# Substitutions at the interface between a minibinder and a Nonomuraea SCP domain-containing protein

The target is an SCP domain-containing protein from Nonomuraea.

Target sequence: MRRPLGLLAATTALATITAPASPARAVTASASSAAKVGSAQENEVVRLVNVRRAKKKGCRALKHHPQLHRAARGHSTDMAEQGYFAGTSRDGRSLTDRIEEAGFTGGTSFAENIAKGQRTPAQVVQAWMNASSTKPAIMNCRFTFIGVGAVKDSDGAIYWTQTFAAR

Starting binder sequence: MLEELQAIMNSLLDQVEATHERLRDGKGLSEEDKKRLEKRKIALASAAEAALKAVDIAENGDESEASLRRIAELVREAQRLLQ

Structure prediction before any mutation:
């Protein structure tokens, strides 16, 4: 079966989007090295969250914080290993308990979103943006820090946690 | 097509990040510079979102006429936002 050729003409417009060859190469490898708090997948979630926030005037980019990352990954690990999906840990710890145990101090406001089963950072960020229960944390301009955890269970499903803090 | 869409998406994501960093640092920026950069940040972020949607449609492998038309619309919208 032959595909209609007229629909493929849309691909020619892609070249003009890249025409502003920004000096993104001027951003050195050391800048990317300094941004590595978590895995590549976890940092891509942060990057995509910051794209969503960039549309809102006055929202600052969230910084991936090592202690919030530890709290978020710890929660994803607990959910993946113990087979549950909830904001409260199996042992009864709250979001703020996990943040304090990770050593993060001086926070004035916190939020957390979880997800299970999305295969990519783009999919999980889109899912959180599509739901009225999870979108407000991403778009809350008071937050200045984020931590992300992404952990596969034994069946290959990914448990995602994003933890926000104002400080 | 998917590879090209991903490259465009990643370029836009890098530009959003660079613009965020420039505004966060704030050094050497007049109020007029900050206003211009804020407007550019919003345009870049909107274009990046359009590119992200186009990549998502392309990754799902649906080659329907409607899906291909939607990708084309998103690419044109991203292009327009960057004028």
């Amino acid at each position: 079966m032959r595909r209609p050729l007229g629909l493929l003409a849309a691909t020619t417009a892609l070249a003009t989007i890249t025409a502003p060859a920004s000096p993104a190469r001027a951003v050195t490898a050391s800048a990317s090295s300094a941004a590595k708090v978590g895995s590549a997948q976890e940092n891509e979630v942060v990057r995509l969250v910051n794209v969503r926030r960039a549309k809102k005037k006055g929202c600052r980019a969230l910084k991936h914080h090592p202690q919030l990352h530890r709290a978020a990954r710890g929660h994803s690990t607990d959910m993946a290993e113990q087979g549950y999906f909830a904001g409260t840990s199996r042992d009864g710890r709250s979001l703020t308990d996990r943040i304090e145990e990770a050593g993060f101090t001086g926070g004035t406001s916190f939020a957390e979103n979880i997800a299970k089963g999305q295969r990519t950072p783009a999919q999980v960020v889109q899912a959180w943006m599509n739901a009225s229960s999870t979108k407000p944390a991403i778009m809350n301009c008071r937050f200045t820090f984020i931590g992300v955890g992404a952990v596969k269970d034994s069946d290959g499903a990914i448990y995602w946690t994003q933890t926000f803090a104002a400080r | 097509m998917l590879e090209e869409l991903q490259a465009i998406m990643n370029s836009l994501l890098d530009q959003v990040e660079a613009t965020h960093e420039r505004l966060r640092d704030g050094k050497g920026l007049s109020e007029e510079d900050k206003k211009r950069l804020e407007k550019r940040k919003i345009a870049l972020a909107s274009a990046a979102e359009a590119a992200l949607k186009a990549v998502d449609i392309a990754e799902n492998g649906d080659e329907s006429e409607a899906s291909l038309r939607r990708i084309a619309e998103l690419v044109r919208e991203a292009q327009r936002l960057l004028q």

All structures and changes in binding described here are computed predictions, not measurements.

## The target helix from R47 to K55

In the L13->I variant of the binder, predicted recognition of the target is better. L13, on binder helix 1, lies against target R47, L48 and V51, and isoleucine keeps only R47 and V51. Elsewhere, binder E17 gains a salt bridge to target R47 and binder M1 meets target L7, while binder E38 loses its hold on target K57 and G58. The β-branched side chain may seat the helix more favorably beside R47. I13 becomes part of the parent sequence, the best design so far.

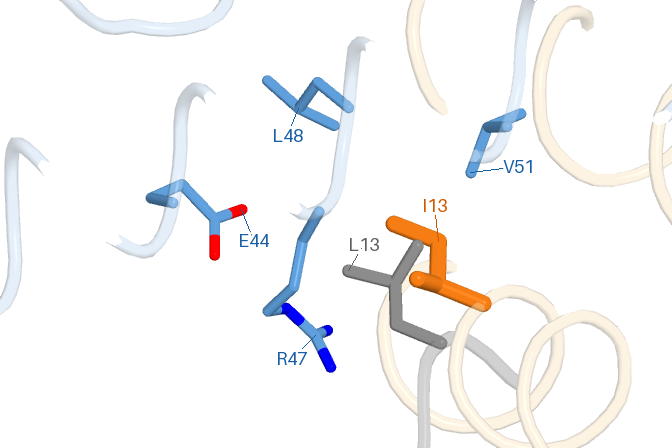
L13->I beside target E44, R47, L48 and V51, with the old side chain in gray, the new one in orange and target residues in blue. Dashes in these pictures mark polar contacts in a single prediction; a bond that most other predictions lack is treated as absent in the text.

E49->R in the binder is predicted to bind far more poorly than the parent sequence. E49, on helix 2, rests against target R52 and K55 and forms salt bridges with both. With arginine, the binder can no longer be placed reliably on the target, probably because the charge pairing is lost and repulsion takes its place.

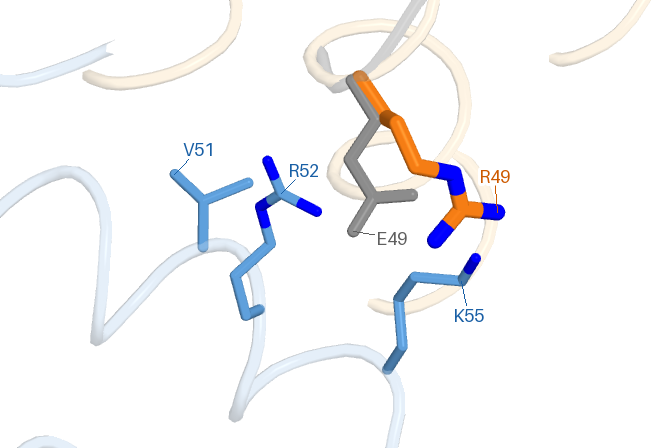
E49->R overlaid on the parent pose, with target V51, R52 and K55.

The computed verdict on E17->R is greatly reduced binding. E17, on binder helix 1, pairs with target R47, whereas arginine finds no stable partner. A like-charge approach between binder R24 and target K63 also disappears, but this apparently cannot make up for losing the salt bridge.

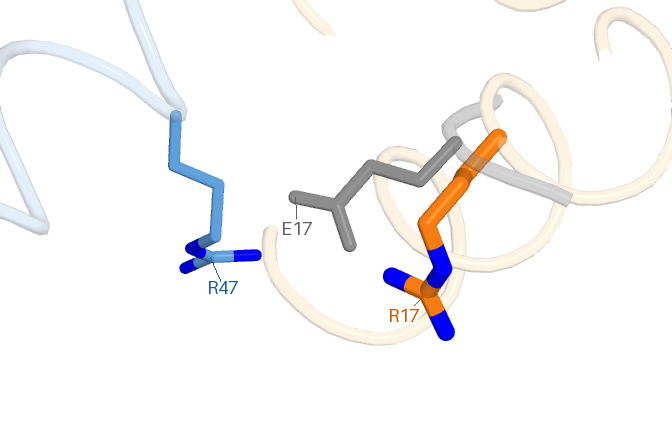
E17->R with target R47.

Introducing I13->V gives no appreciable shift in predicted binding. Valine retains the contacts with target R47 and V51, while binder M1 leaves target L7 and binder R24 moves away from target K63. Since valine matches isoleucine and isoleucine outperforms leucine, β-branching may matter more here than size. The parent sequence keeps I13.

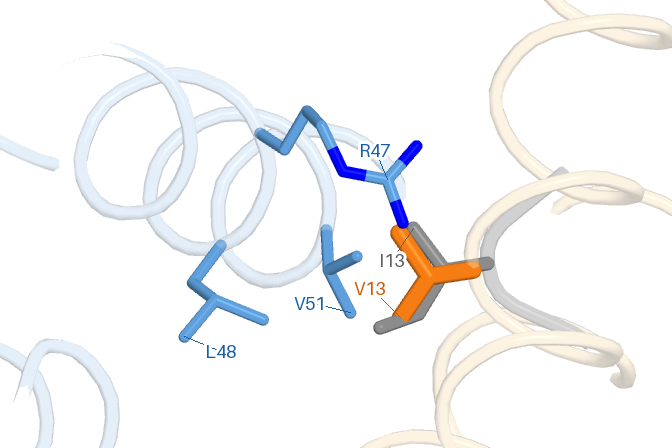
I13->V with target R47, L48 and V51.

For E49->W, the consequence is that modelled binding worsens sharply. Tryptophan cannot form the salt bridges to target R52 and K55, and no dependable bound arrangement emerges. Both a cationic and a neutral replacement fare badly, which suggests that the negative charge is important, although both are also bulkier than glutamate.

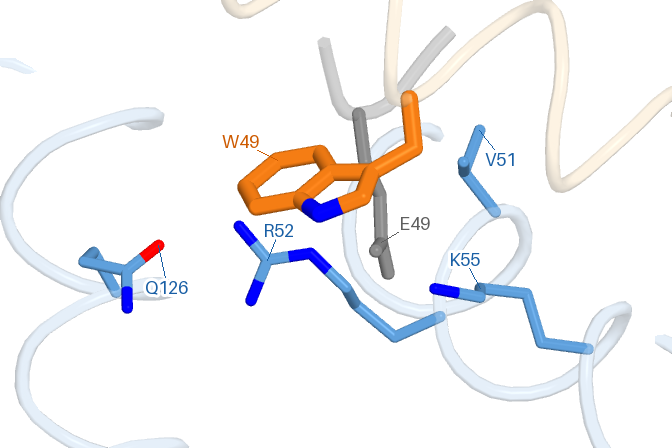
E49->W with target V51, R52, K55 and Q126.

## The target's N-terminal segment and the stretch from V51 to G58

What Q79->L does to predicted binding, relative to the parent sequence, is essentially nothing. Q79, on binder helix 3, hydrogen bonds to the backbone of target A10 and touches A13 and L14, while leucine makes no lasting contact. The binder repositions: its M1 and I8 leave target L7 and L14, and its E38 regains a hydrogen bond to the backbone of target G58. The N-terminal contacts seem to contribute little, and Q79 stays.

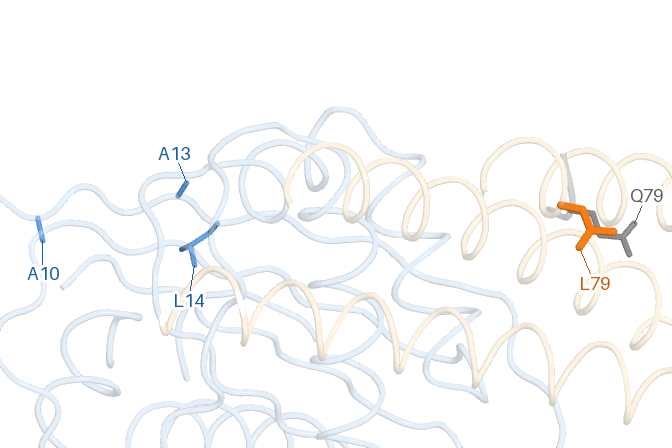
Q79->L with target A10, A13 and L14.

In the A48->P variant, predicted recognition of the target is far poorer. A48 only grazes target V51, yet with proline the placement of the whole binder becomes uncertain. Proline lacks the amide hydrogen needed for helical hydrogen bonding, so it probably distorts binder helix 2 immediately next to E49.

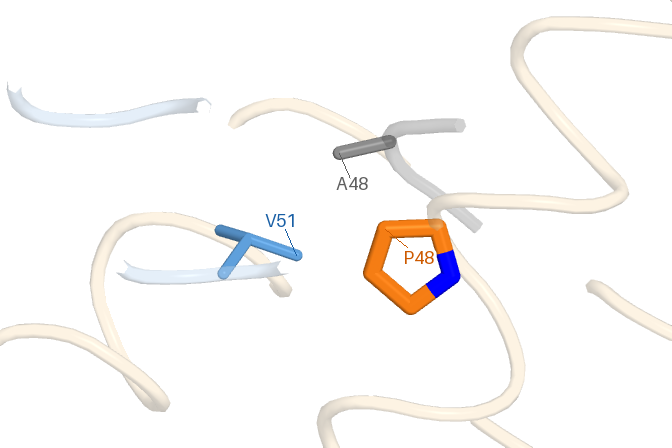
A48->P with target V51.

A48->M in the binder is expected to bind much more weakly than the parent sequence. The light contact of alanine with target V51 gives way to a complex with no well-defined geometry. Methionine is well suited to helices, so the likelier explanation is that a long side chain has no room here.

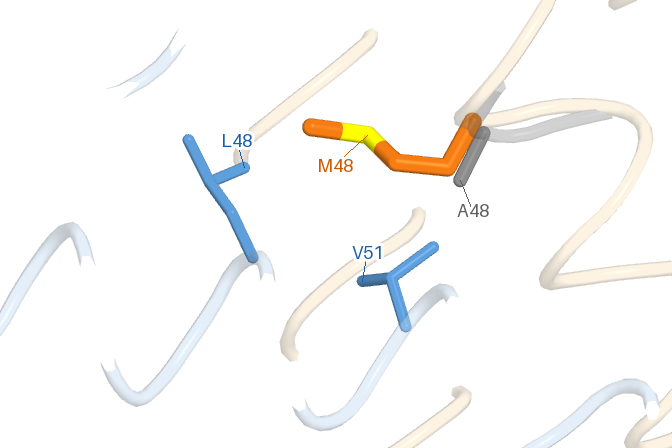
A48->M overlaid on the parent pose, with target L48 and V51.

The computed verdict on S11->Y is essentially unchanged binding. S11, on binder helix 1, sits against target T18, whereas tyrosine merely brushes target I17. Tolerance of so different a side chain suggests a peripheral position, and the substitution is not carried forward.

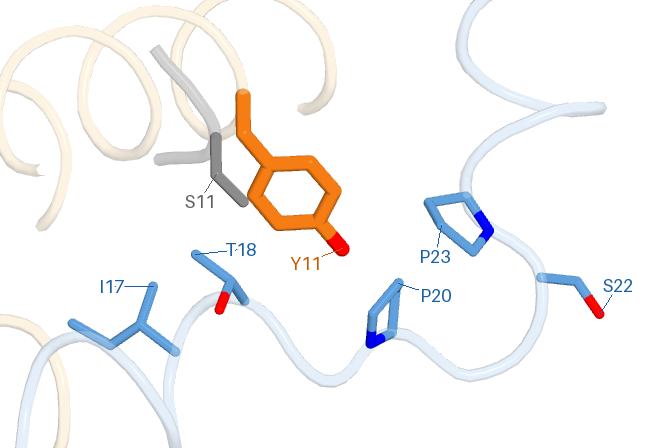
S11->Y with target I17, T18, P20, S22 and P23.

Introducing E38->F gives a steep decline in predicted binding. In the parent sequence, E38 on helix 2 makes only glancing contact with target K57 and G58. Phenylalanine settles against K57, but the binder shifts, and its M1, I8 and A45 part from target L7, L14 and A54, respectively. The ring may gain a local contact at the expense of the wider fit, and it also removes a negative charge near a lysine.

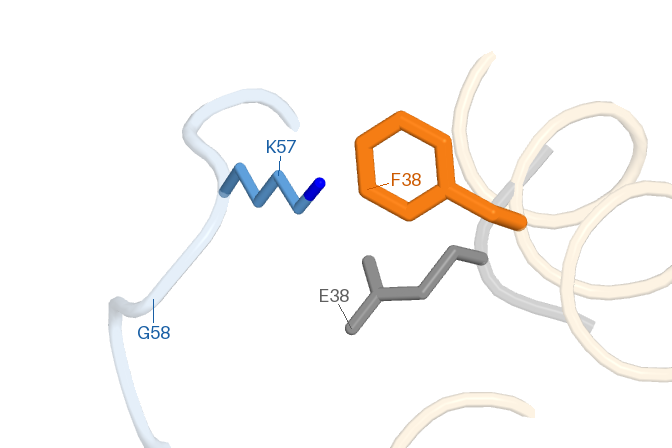
E38->F with target K57 and G58.

For S46->W, the consequence is that modelled binding worsens. S46, on binder helix 2, scarcely reaches target K55, while tryptophan lies against it. Binder L12 also meets target T18, and binder E38 recovers its contacts with target K57 and G58. These gains do not explain the decline, but they show that more contact need not make a better design.

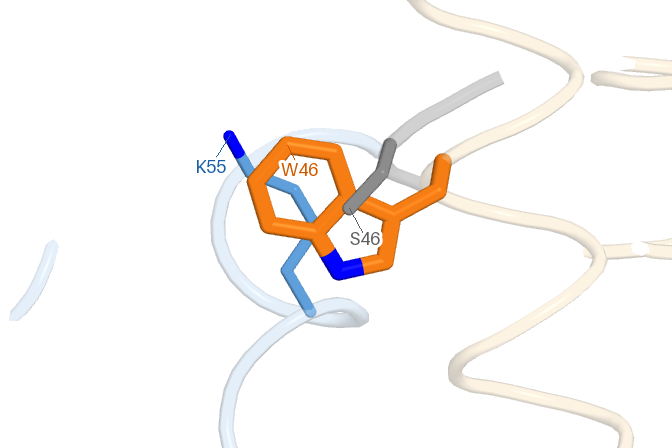
S46->W with target K55.

## Binder helix 2 opposite target Q123 and A54

What D56->I does to predicted binding is improve it greatly. D56 hardly touches target Q123, whereas isoleucine nestles against target A122, Q123 and Q126. Nearby, binder E59 gains hydrogen bonds to target T120 and Q123, although binder M1 and H20 lose contact with target L7 and A54. Aspartate is costly to bury, and a nonpolar side chain plausibly suits the alanine methyl group and glutamine methylenes better. I56 joins I13 in the parent sequence.

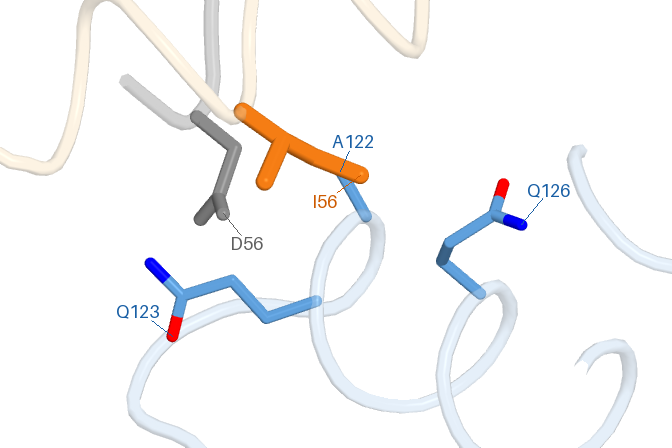
D56->I with target A122, Q123 and Q126.

In the A45->L variant, predicted recognition of the target is far poorer. A45 contacts target A54, and leucine extends this to V51 and K55, with new hydrogen bonds from binder N10 and E59 to target R47 and R119. However, binder H20, K41 and I42 come away from target A61, A54 and K55, respectively. The larger side chain may act as a wedge where alanine lets the helices approach closely.

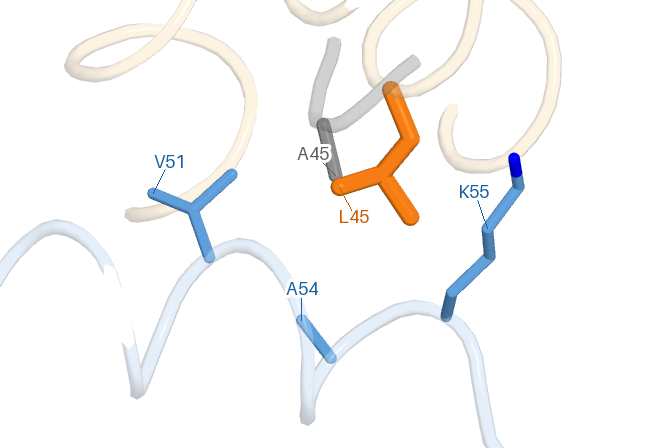
A45->L with target V51, A54 and K55.

## The binder's N-terminus and helices 1 and 3

Q79->F in the binder is predicted to be on par with the parent sequence. Q79 now touches target A13, and phenylalanine has no consistent partner. The binder moves, separating its I8 and V75 from target L14. As with leucine at this position, the lost contacts appear dispensable. Q79 is retained.

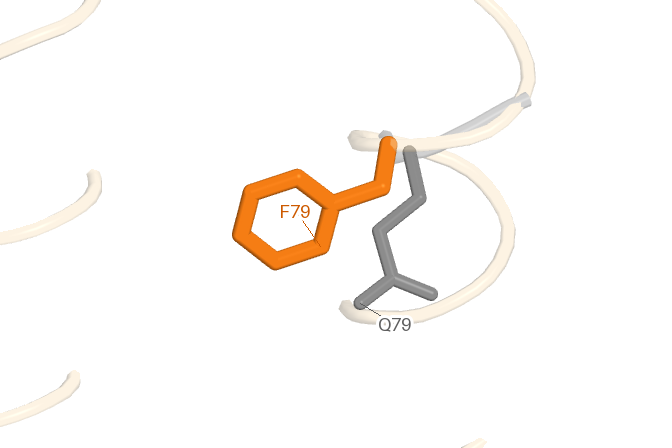
Q79->F with the parent binder overlaid on the new pose and no target residue near enough to draw.

The computed verdict on M1->Y is reduced binding. Binder M1 only skims target L7, and tyrosine holds no persistent contact. On binder helix 2, A45 replaces I42 as a contact for target K55. These small changes do not clearly account for the result.

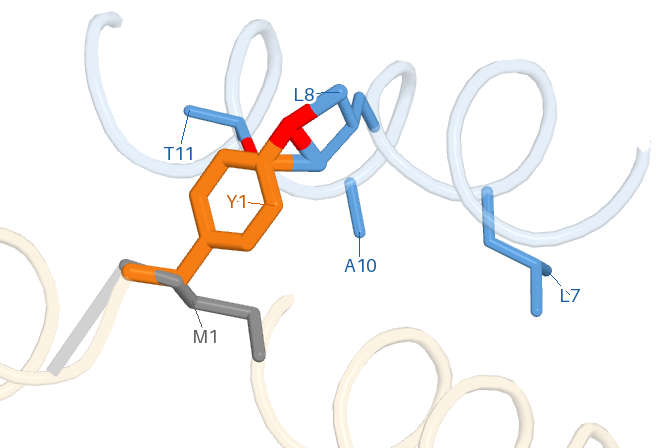
M1->Y with target L7, L8, A10 and T11.

Introducing E21->D gives no real shift in predicted binding. Neither side chain at this helix 1 position engages the target steadily, and the charge is conserved, which is consistent with the neutral result. The parent sequence keeps E21.

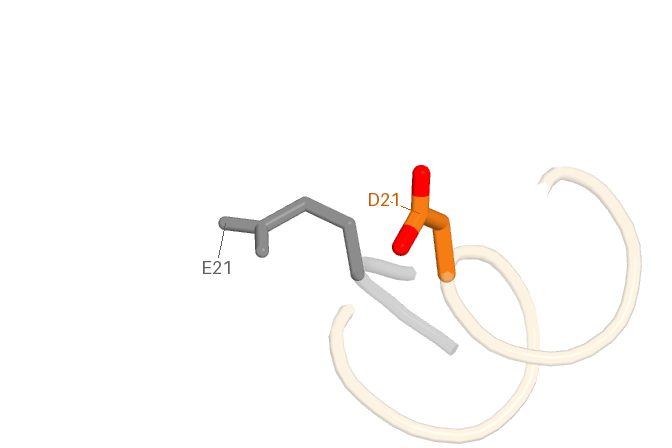
E21->D, with no target residue near enough to draw.

For I71->K, the consequence is that modelled binding worsens. Neither residue makes a sustained target contact from helix 3, but the binder shifts and its I8 and V75 leave target L14. Q79->F loses the same contacts without penalty, so the cause may lie within the binder, where lysine could disturb hydrophobic packing between helices.

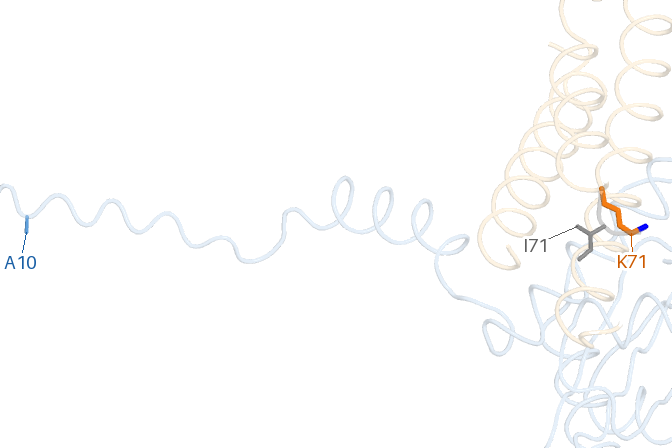
I71->K with target A10.

## Binder helix 2 opposite target L48

What L52->I does to predicted binding, relative to the parent sequence, is improve it. L52 touches target L48 and A122, while isoleucine touches only L48, and binder A45 gains contact with target K55. The two side chains are isomers, so the benefit probably comes from shape, perhaps through better seating of helix 2. The substitution is kept.

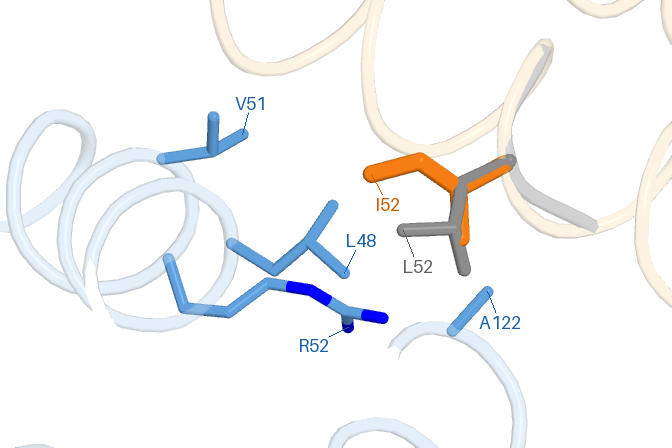
L52->I with the parent binder overlaid on the new pose, beside target L48, V51, R52 and A122.

## The interface as a whole

The best design overall is L13->I + D56->I + L52->I. Its interface is modelled with confidence, and it is predicted to bind far better than the starting binder.

Final binder sequence: MLEELQAIMNSLIDQVEATHERLRDGKGLSEEDKKRLEKRKIALASAAEAAIKAVIIAENGDESEASLRRIAELVREAQRLLQ

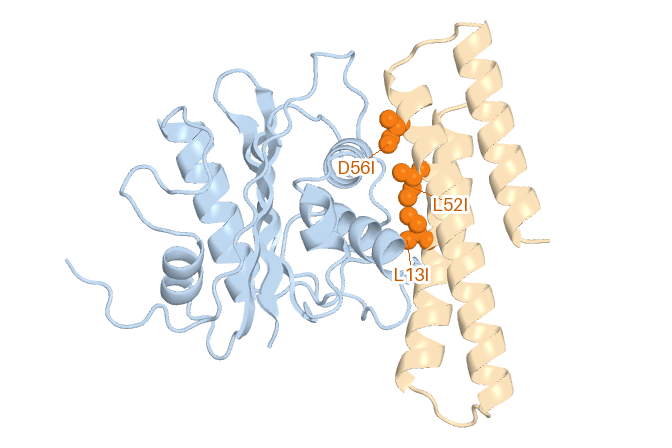
The whole final complex, with the target in pale blue, the binder in pale orange and the substituted side chains I13, I52 and I56 as orange spheres.

The predictions favor acidic side chains opposite the target's basic helix. Binder D14 and E17 pair with target R47, and binder E49 pairs with target R52 and K55. Arginine at binder position 17, and either arginine or tryptophan at 49, carry large predicted penalties.

Around these salt bridges, the predictions favor β-branched nonpolar residues on the binder: isoleucine or valine at 13 against target R47 and V51, isoleucine at 52 against target L48, and isoleucine at 56 against target A122, Q123 and Q126. Position 56 gives the largest gain, accompanied by hydrogen bonds from binder E59 to target T120 and Q123. Binder H20 extends the interface to target R60 and A61, and binder K41 and I42 cover target A54 and K55.

Binder positions 45 and 48 appear to need a small residue such as alanine. The predictions also argue against proline at 48, large aromatic residues at 1, 38 and 46, and lysine in place of I71, while the substitutions tried at 11, 21 and 79 make little difference. Overall, they favor complementary charge and closely fitting side chains over added bulk.